Interviewer: The target is a G-protein coupled receptors family 2 profile 1 domain-containing protein from Percomorphaceae.

Target sequence: MPTGHERKWTTLLLSVLVIINNQQVTASVLQSLITKRAEYWENCNRTLTTDALLKTGNYCRGAFDMFVCWPFSSPGNVSVPCPSYLPWIHEDGSRKAHRECLENGTWRQRENSSEPWRDDSECQEHHYFKDKEDEMLRQTALRLISVIGYSLS

Starting minibinder: SDDDDEQIFMLAEMIIQIQKAINSLEYEEKRTGSPEIKEKIKSLKAFLEWLLEQYKRRLAEKIKQ

Predicted starting complex, target first:
Amino acid sequence: MPTGHERKWTTLLLSVLVIINNQQVTASVLQSLITKRAEYWENCNRTLTTDALLKTGNYCRGAFDMFVCWPFSSPGNVSVPCPSYLPWIHEDGSRKAHRECLENGTWRQRENSSEPWRDDSECQEHHYFKDKEDEMLRQTALRLISVIGYSLS
Amino acid sequence: SDDDDEQIFMLAEMIIQIQKAINSLEYEEKRTGSPEIKEKIKSLKAFLEWLLEQYKRRLAEKIKQ
């Protein structure tokens, strides 16, 4: 029984298929990123146009800062969900980006800069692809089990 | 750790893919003069700068270990 040789060949084939499947899913996620960011930007512009019509008084101006959409805001701490176009961000809105709107209606600036300060530490990539890789391995294994079962029947 | 290496590799792949998209759009903008494509390029360059900052931060954290 050539079980050792067949096991090595089967293991090699499964490893190659997992690598190919991982790369294909990763490329698909990255390919959609640009489209999702463009849609996010368009939605931001639409929201800001509506908000500008409704706002009166002393407000910090809303804007897309090339990362996330900031609404017209009253003075104080302002929090918005991390942008949904990032592949590691769940749409439940649990992770936030932060700014501070000062009492004079201007955004708090970064030290030694005219750019608004932003805390996006919660939006940073963490263990997203490790969790996604585990799901990909599970789906790949289920597909291979189905193929092997069909071939043996 | 191996987890840190995978995350740094993923950020590098994202940076490479965004740079490729920018290069392709720059070629098309040169051919057409489209202001819409010019705006897409500007937007993607800003996003690329943010990604580069994340990549550098992750590298600095790994070297510190």

All structures and binding changes here are predictions, not measurements.

What happens in the first round, with p.Met14Ala + p.Gln17Tyr in the binder's first helix?

Designer: Neither original residue has known contacts, since the starting design has no reliable pose. The variant ranks lower and is no easier to place, leaving the cause unclear.

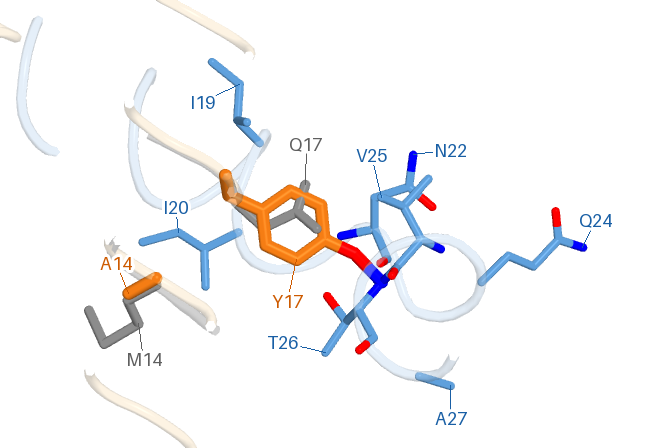
The binder's p.Met14Ala + p.Gln17Tyr near target Asn22 and Thr26, with old side chains gray, new ones orange and target residues blue. In every panel, a dashed line is a polar contact in that particular model; a bond that most other predictions lack is treated as absent in the text.

Interviewer: And p.Asp3Ser + p.Gln7Leu, in the same helix?

Designer: Their original partners are also unknown. The pair is computed to be unfavorable, again without a dependable pose.

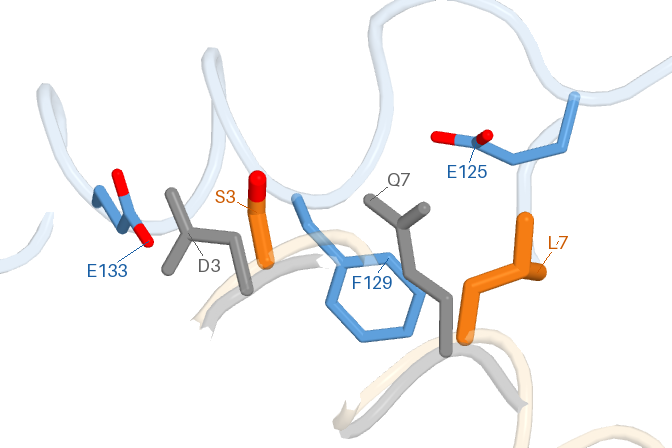
The p.Asp3Ser + p.Gln7Leu sites near target Glu125, Phe129 and Glu133.

Interviewer: What about p.Leu44Val + p.Phe47Glu, in the second helix?

Designer: I can't assign contacts to either original residue. This is a poorer predicted binder, still without a trustworthy pose. Losing hydrophobic surface may contribute.

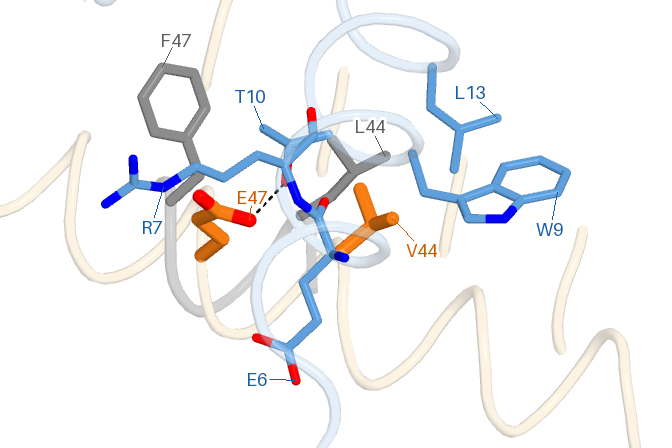
The p.Leu44Val + p.Phe47Glu sites near target Arg7, Trp9 and Thr10.

Interviewer: How does p.Glu39Asp + p.Gln54Thr fare?

Designer: These shorten two second-helix side chains with unknown partners. They are expected to hurt, and no clear pose emerges to explain why. The starting design remains the baseline.

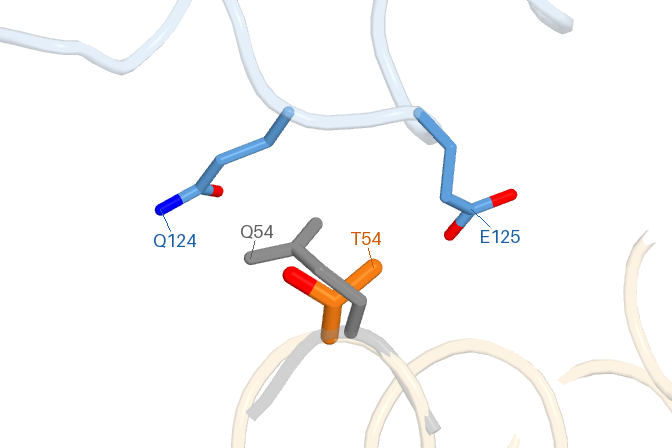
The p.Gln54Thr site near target Gln124 and Glu125.

Interviewer: What does p.Glu6Ala + p.Glu13Gln do?

Designer: It removes two first-helix charges with no established contacts. The variant ranks higher and becomes the baseline, now with a credible pose. Binder Ala6 rests against target Arg138 and Leu142, while binder Gln13 grazes target Asn22 and Thr26. Less charge may make that face easier to bury, though neither mutation can take the credit alone.

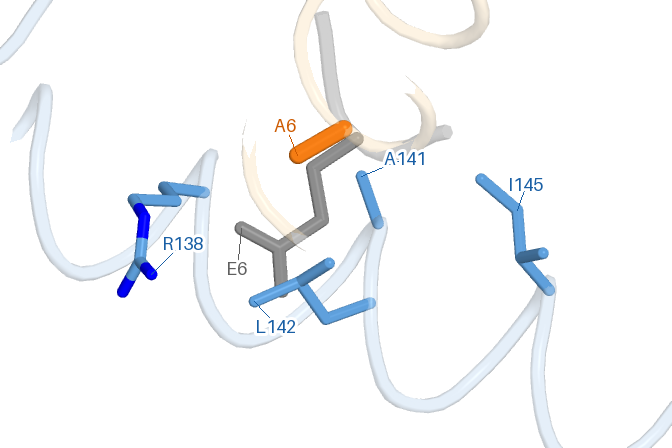
The p.Glu6Ala site beside target Arg138 and Leu142.

Interviewer: Next is p.Asp3Val + p.Ser43Glu. What do those residues touch?

Designer: Binder Asp3 forms a salt bridge with target Arg138. Binder Ser43 hydrogen-bonds to target Arg37 and lies against target Trp41. Replacing them is computed to be strongly unfavorable, and the pose becomes uncertain. Valine cannot form a salt bridge, and glutamate may be too large for serine's niche.

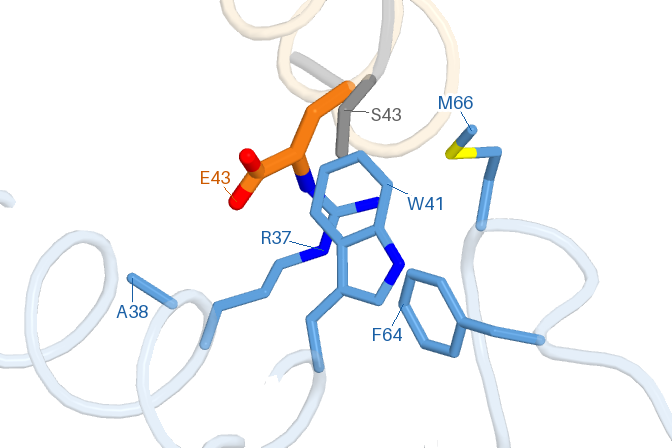
The p.Ser43Glu site beside target Arg37 and Trp41.

Interviewer: And p.Gln7Ile + p.Arg57His?

Designer: Binder Gln7 leans on target Glu125, and binder Arg57 on target Gln124. The variant ranks far lower, with no reliable pose. This polar patch may prefer long, flexible polar neighbors.

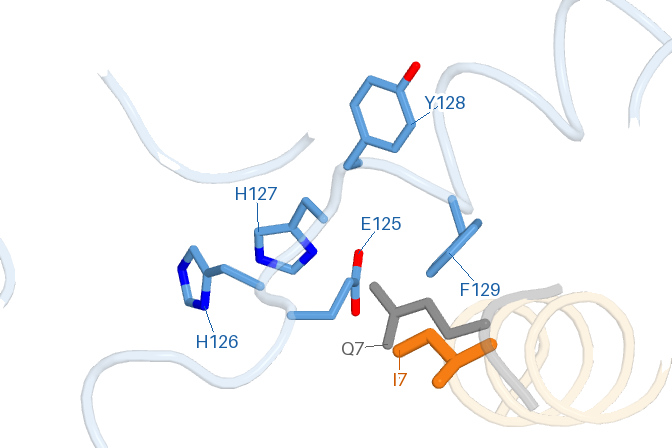
The p.Gln7Ile site near target Glu125, His126 and Phe129.

Interviewer: What about p.Asp3Glu + p.Gln7Ile?

Designer: That alters the binder residues touching target Arg138 and Glu125, respectively. It is a poorer predicted binder, and its placement is uncertain. Two setbacks share isoleucine, which casts suspicion on it without isolating it.

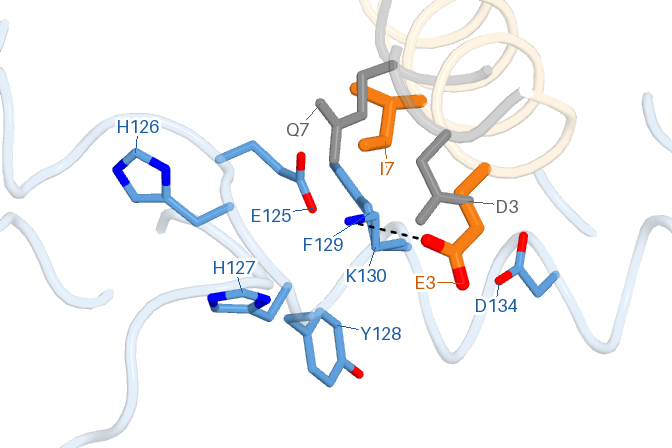
The p.Asp3Glu + p.Gln7Ile sites near target Glu125, His127 and Lys130.

Interviewer: How about p.Asp5Glu + p.Phe47His?

Designer: Binder Asp5 only brushes target Ile145, whereas binder Phe47 nestles among target Leu33, Arg37, Tyr85 and Leu86. The pair is expected to hurt badly, and no convincing pose remains. Histidine is the likelier cause, being smaller and more polar in a largely hydrophobic pocket.

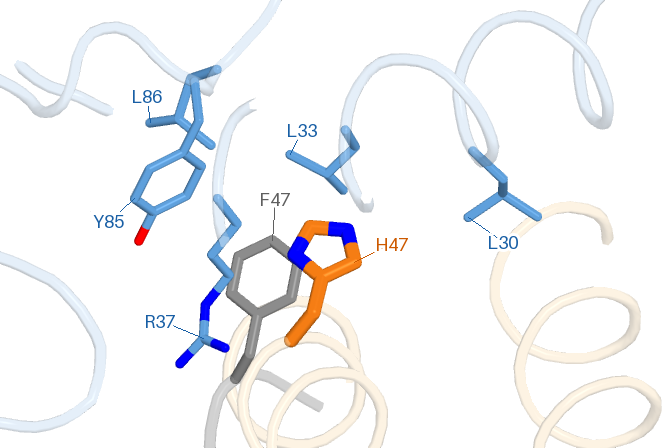
The p.Phe47His site among target Leu33, Arg37, Tyr85 and Leu86.

Interviewer: What comes of p.Lys42Glu + p.Gln54Arg?

Designer: Binder Lys42 has no consistent partner, and binder Gln54 just reaches target Gln124. This is a much better predicted binder and becomes the baseline. Binder Arg54 lies along target Gln124 and forms a salt bridge with target Glu125, plausibly driving the gain. Binder Glu42 has no steady contact, though it could act indirectly. The first helix's contacts shift too: binder Asp3 trades target Arg138 for His127, and binder Ala6 trades target Leu142 for Lys130.

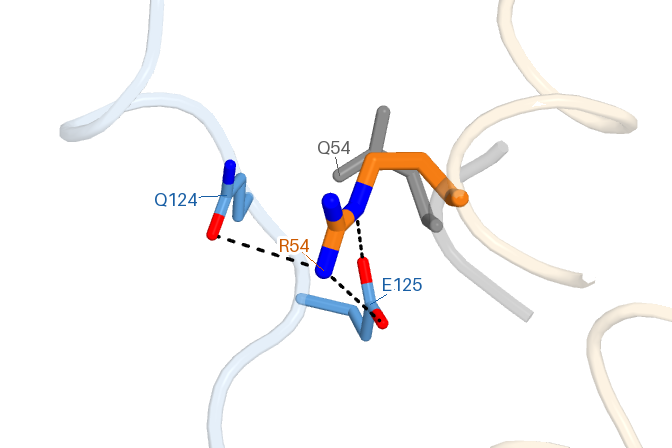
The p.Gln54Arg site beside target Gln124 and Glu125.

Interviewer: And p.Asp3Glu + p.Ile18Val on that baseline?

Designer: Binder Asp3 hydrogen-bonds to target His127 and touches target Lys130, while binder Ile18 meets target Ile34. The pair is computed to be favorable and is carried forward. Both new side chains make only faint contact, Glu3 with target Lys130 and Val18 with target Leu33 and Ile34. The benefit may come from reseating the helix: binder Met10 gains target Leu30, binder Met14 gains target Leu33, and binder Gln7 hydrogen-bonds to the backbone of target His126 instead of Phe129.

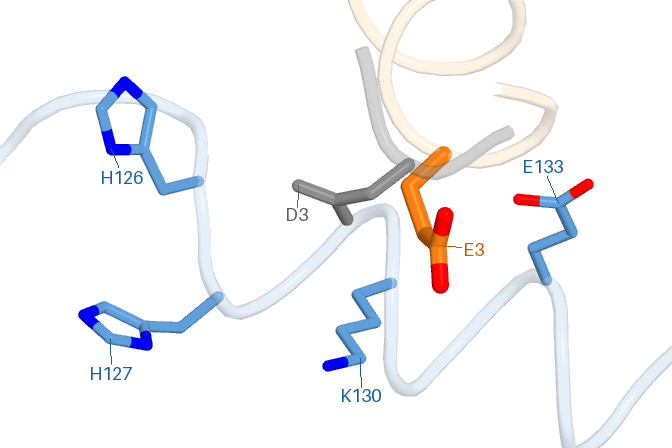
The p.Asp3Glu site near target His127 and Lys130.

Interviewer: What about p.Gln17Ala + p.Glu39Ala?

Designer: Binder Gln17 skims target Leu30, Gln31 and Ile34, and binder Glu39 rests on target Trp41. The variant ranks about level, so the baseline stays. Binder Ala17 settles against target Leu30, but binder Ala39 hardly reaches Trp41, and binder Met10 loses target Leu30 and Phe129. Gains and losses may cancel.

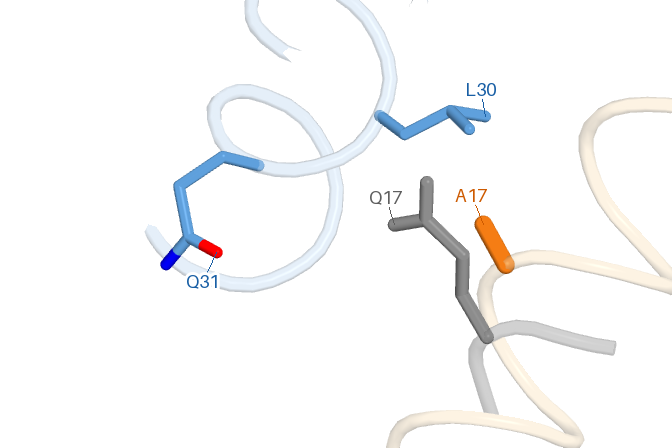
The p.Gln17Ala site beside target Leu30 and Gln31.

Interviewer: How does p.Glu39Arg + p.Trp50Tyr compare?

Designer: Binder Glu39 meets target Trp41, while binder Trp50 sits against target Phe67, Leu86 and Trp88 and hydrogen-bonds to target Asp120. The variant ranks lower. Binder Tyr50 keeps only Phe67, and binder Arg39 scarcely touches Trp41. Alanine also loosened that Trp41 contact without a net cost, so I suspect the smaller ring at position 50, which spans less of its pocket.

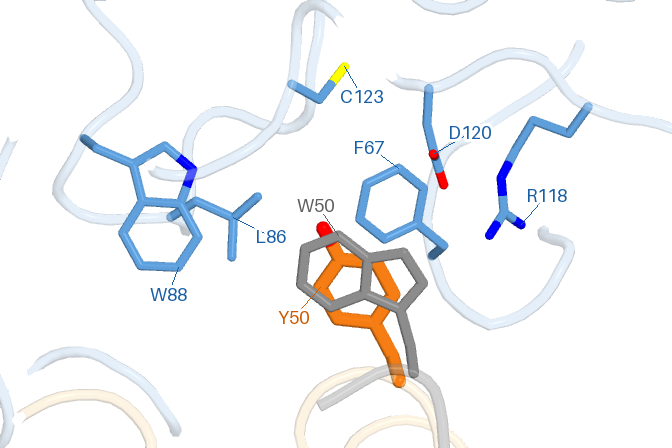
The p.Trp50Tyr site near target Phe67, Leu86, Trp88 and Asp120.

Interviewer: And p.Leu44Val + p.Arg58Ile?

Designer: Binder Leu44 lightly touches target Ile34 and Arg37. Binder Arg58 forms a salt bridge with target Glu125 and a hydrogen bond with target His126. The mutations are computed to be very unfavorable, leaving no dependable pose. Isoleucine can make neither bond, although valine may share the blame.

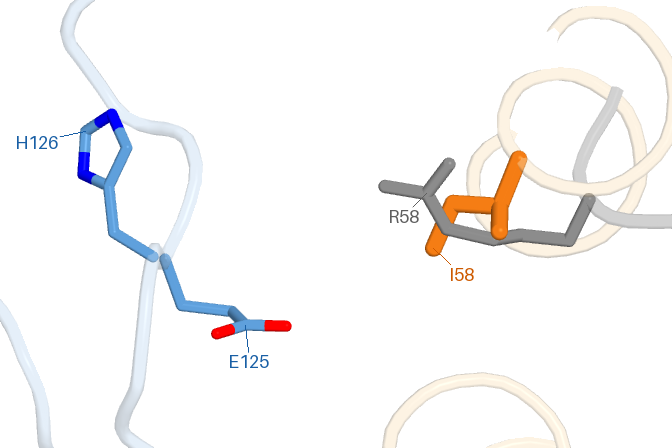
The p.Arg58Ile site beside target Glu125 and His126.

Interviewer: What happens with p.Glu3Ser + p.Arg58Asp?

Designer: Binder Glu3 grazes target Lys130, and binder Arg58 holds target Glu125 and His126. This is a far poorer predicted binder, with its pose in doubt. Aspartate would put a negative charge near Glu125. Both arginine replacements accompany large losses, suggesting that it matters, though neither comes alone.

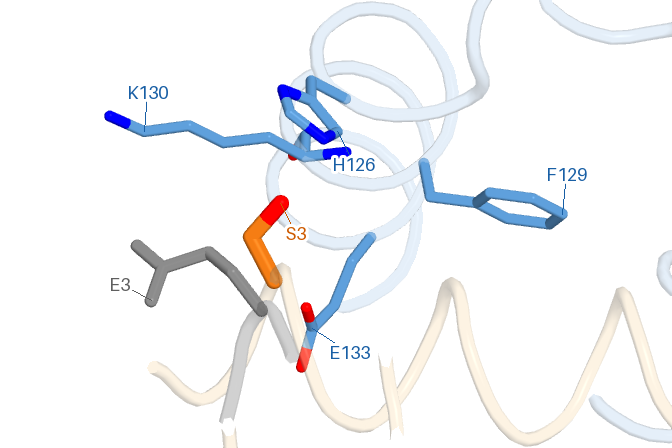
The p.Glu3Ser site near target Phe129, Lys130 and Glu133.

Interviewer: What about p.Glu39Ile + p.Lys40Trp?

Designer: Both original residues touch target Trp41, Lys40 only faintly. The pair is expected to hurt considerably, and the binder can't be placed reliably. A bulky tryptophan may crowd this edge, or branched isoleucine may weaken the helix, but the contacts can't settle it.

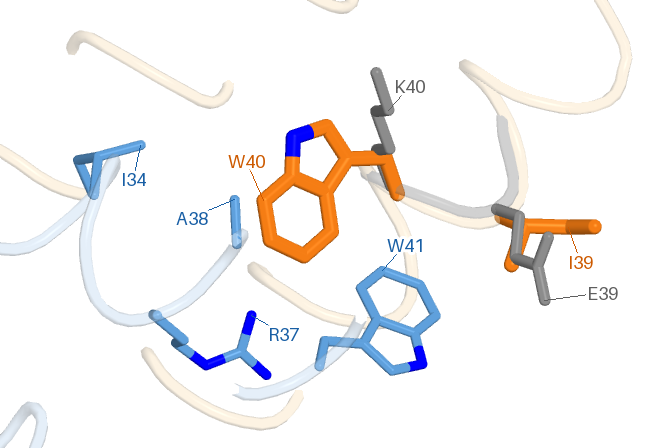
The p.Glu39Ile + p.Lys40Trp sites near target Arg37 and Trp41.

Interviewer: Which design is best overall?

Designer: The baseline carrying p.Asp3Glu + p.Glu6Ala + p.Glu13Gln + p.Ile18Val + p.Lys42Glu + p.Gln54Arg. It ranks far higher than the start and has a confidently predicted interface.

Its sequence: SDEDDAQIFMLAQMIIQVQKAINSLEYEEKRTGSPEIKEKIESLKAFLEWLLERYKRRLAEKIKQ

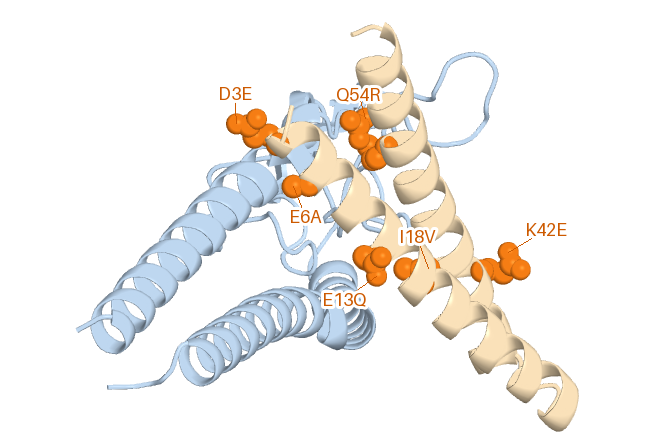
The final complex, with the target pale blue, the binder pale orange and side chains differing from the start as orange spheres.

Interviewer: So what does this target want from a binder?

Designer: The predictions favor a hydrophobic center with polar anchors on either side. Binder Phe47 fills the pocket around target Leu33, Tyr85 and Leu86. Binder Trp50 covers target Phe67, Leu86 and Trp88 while bonding to Asp120. Binder Met10 and Met14 add flexible hydrophobic packing around target Leu30.

On one side, they favor long, positive side chains at binder positions 54 and 58, facing target Glu125, and a hydrogen-bonding glutamine at 7 for the backbone of target His126. On the other, they favor a small serine at binder position 43, beside target Arg37 and Trp41. Uncharged residues at 6 and 13 accompany the first credible pose.

They argue against polar replacements at binder position 47, a smaller ring at 50, losing the positive charge at 58, isoleucine at 7 and extra bulk at 40 or 43. Every mutation came in a pair, so each single-position preference remains an inference.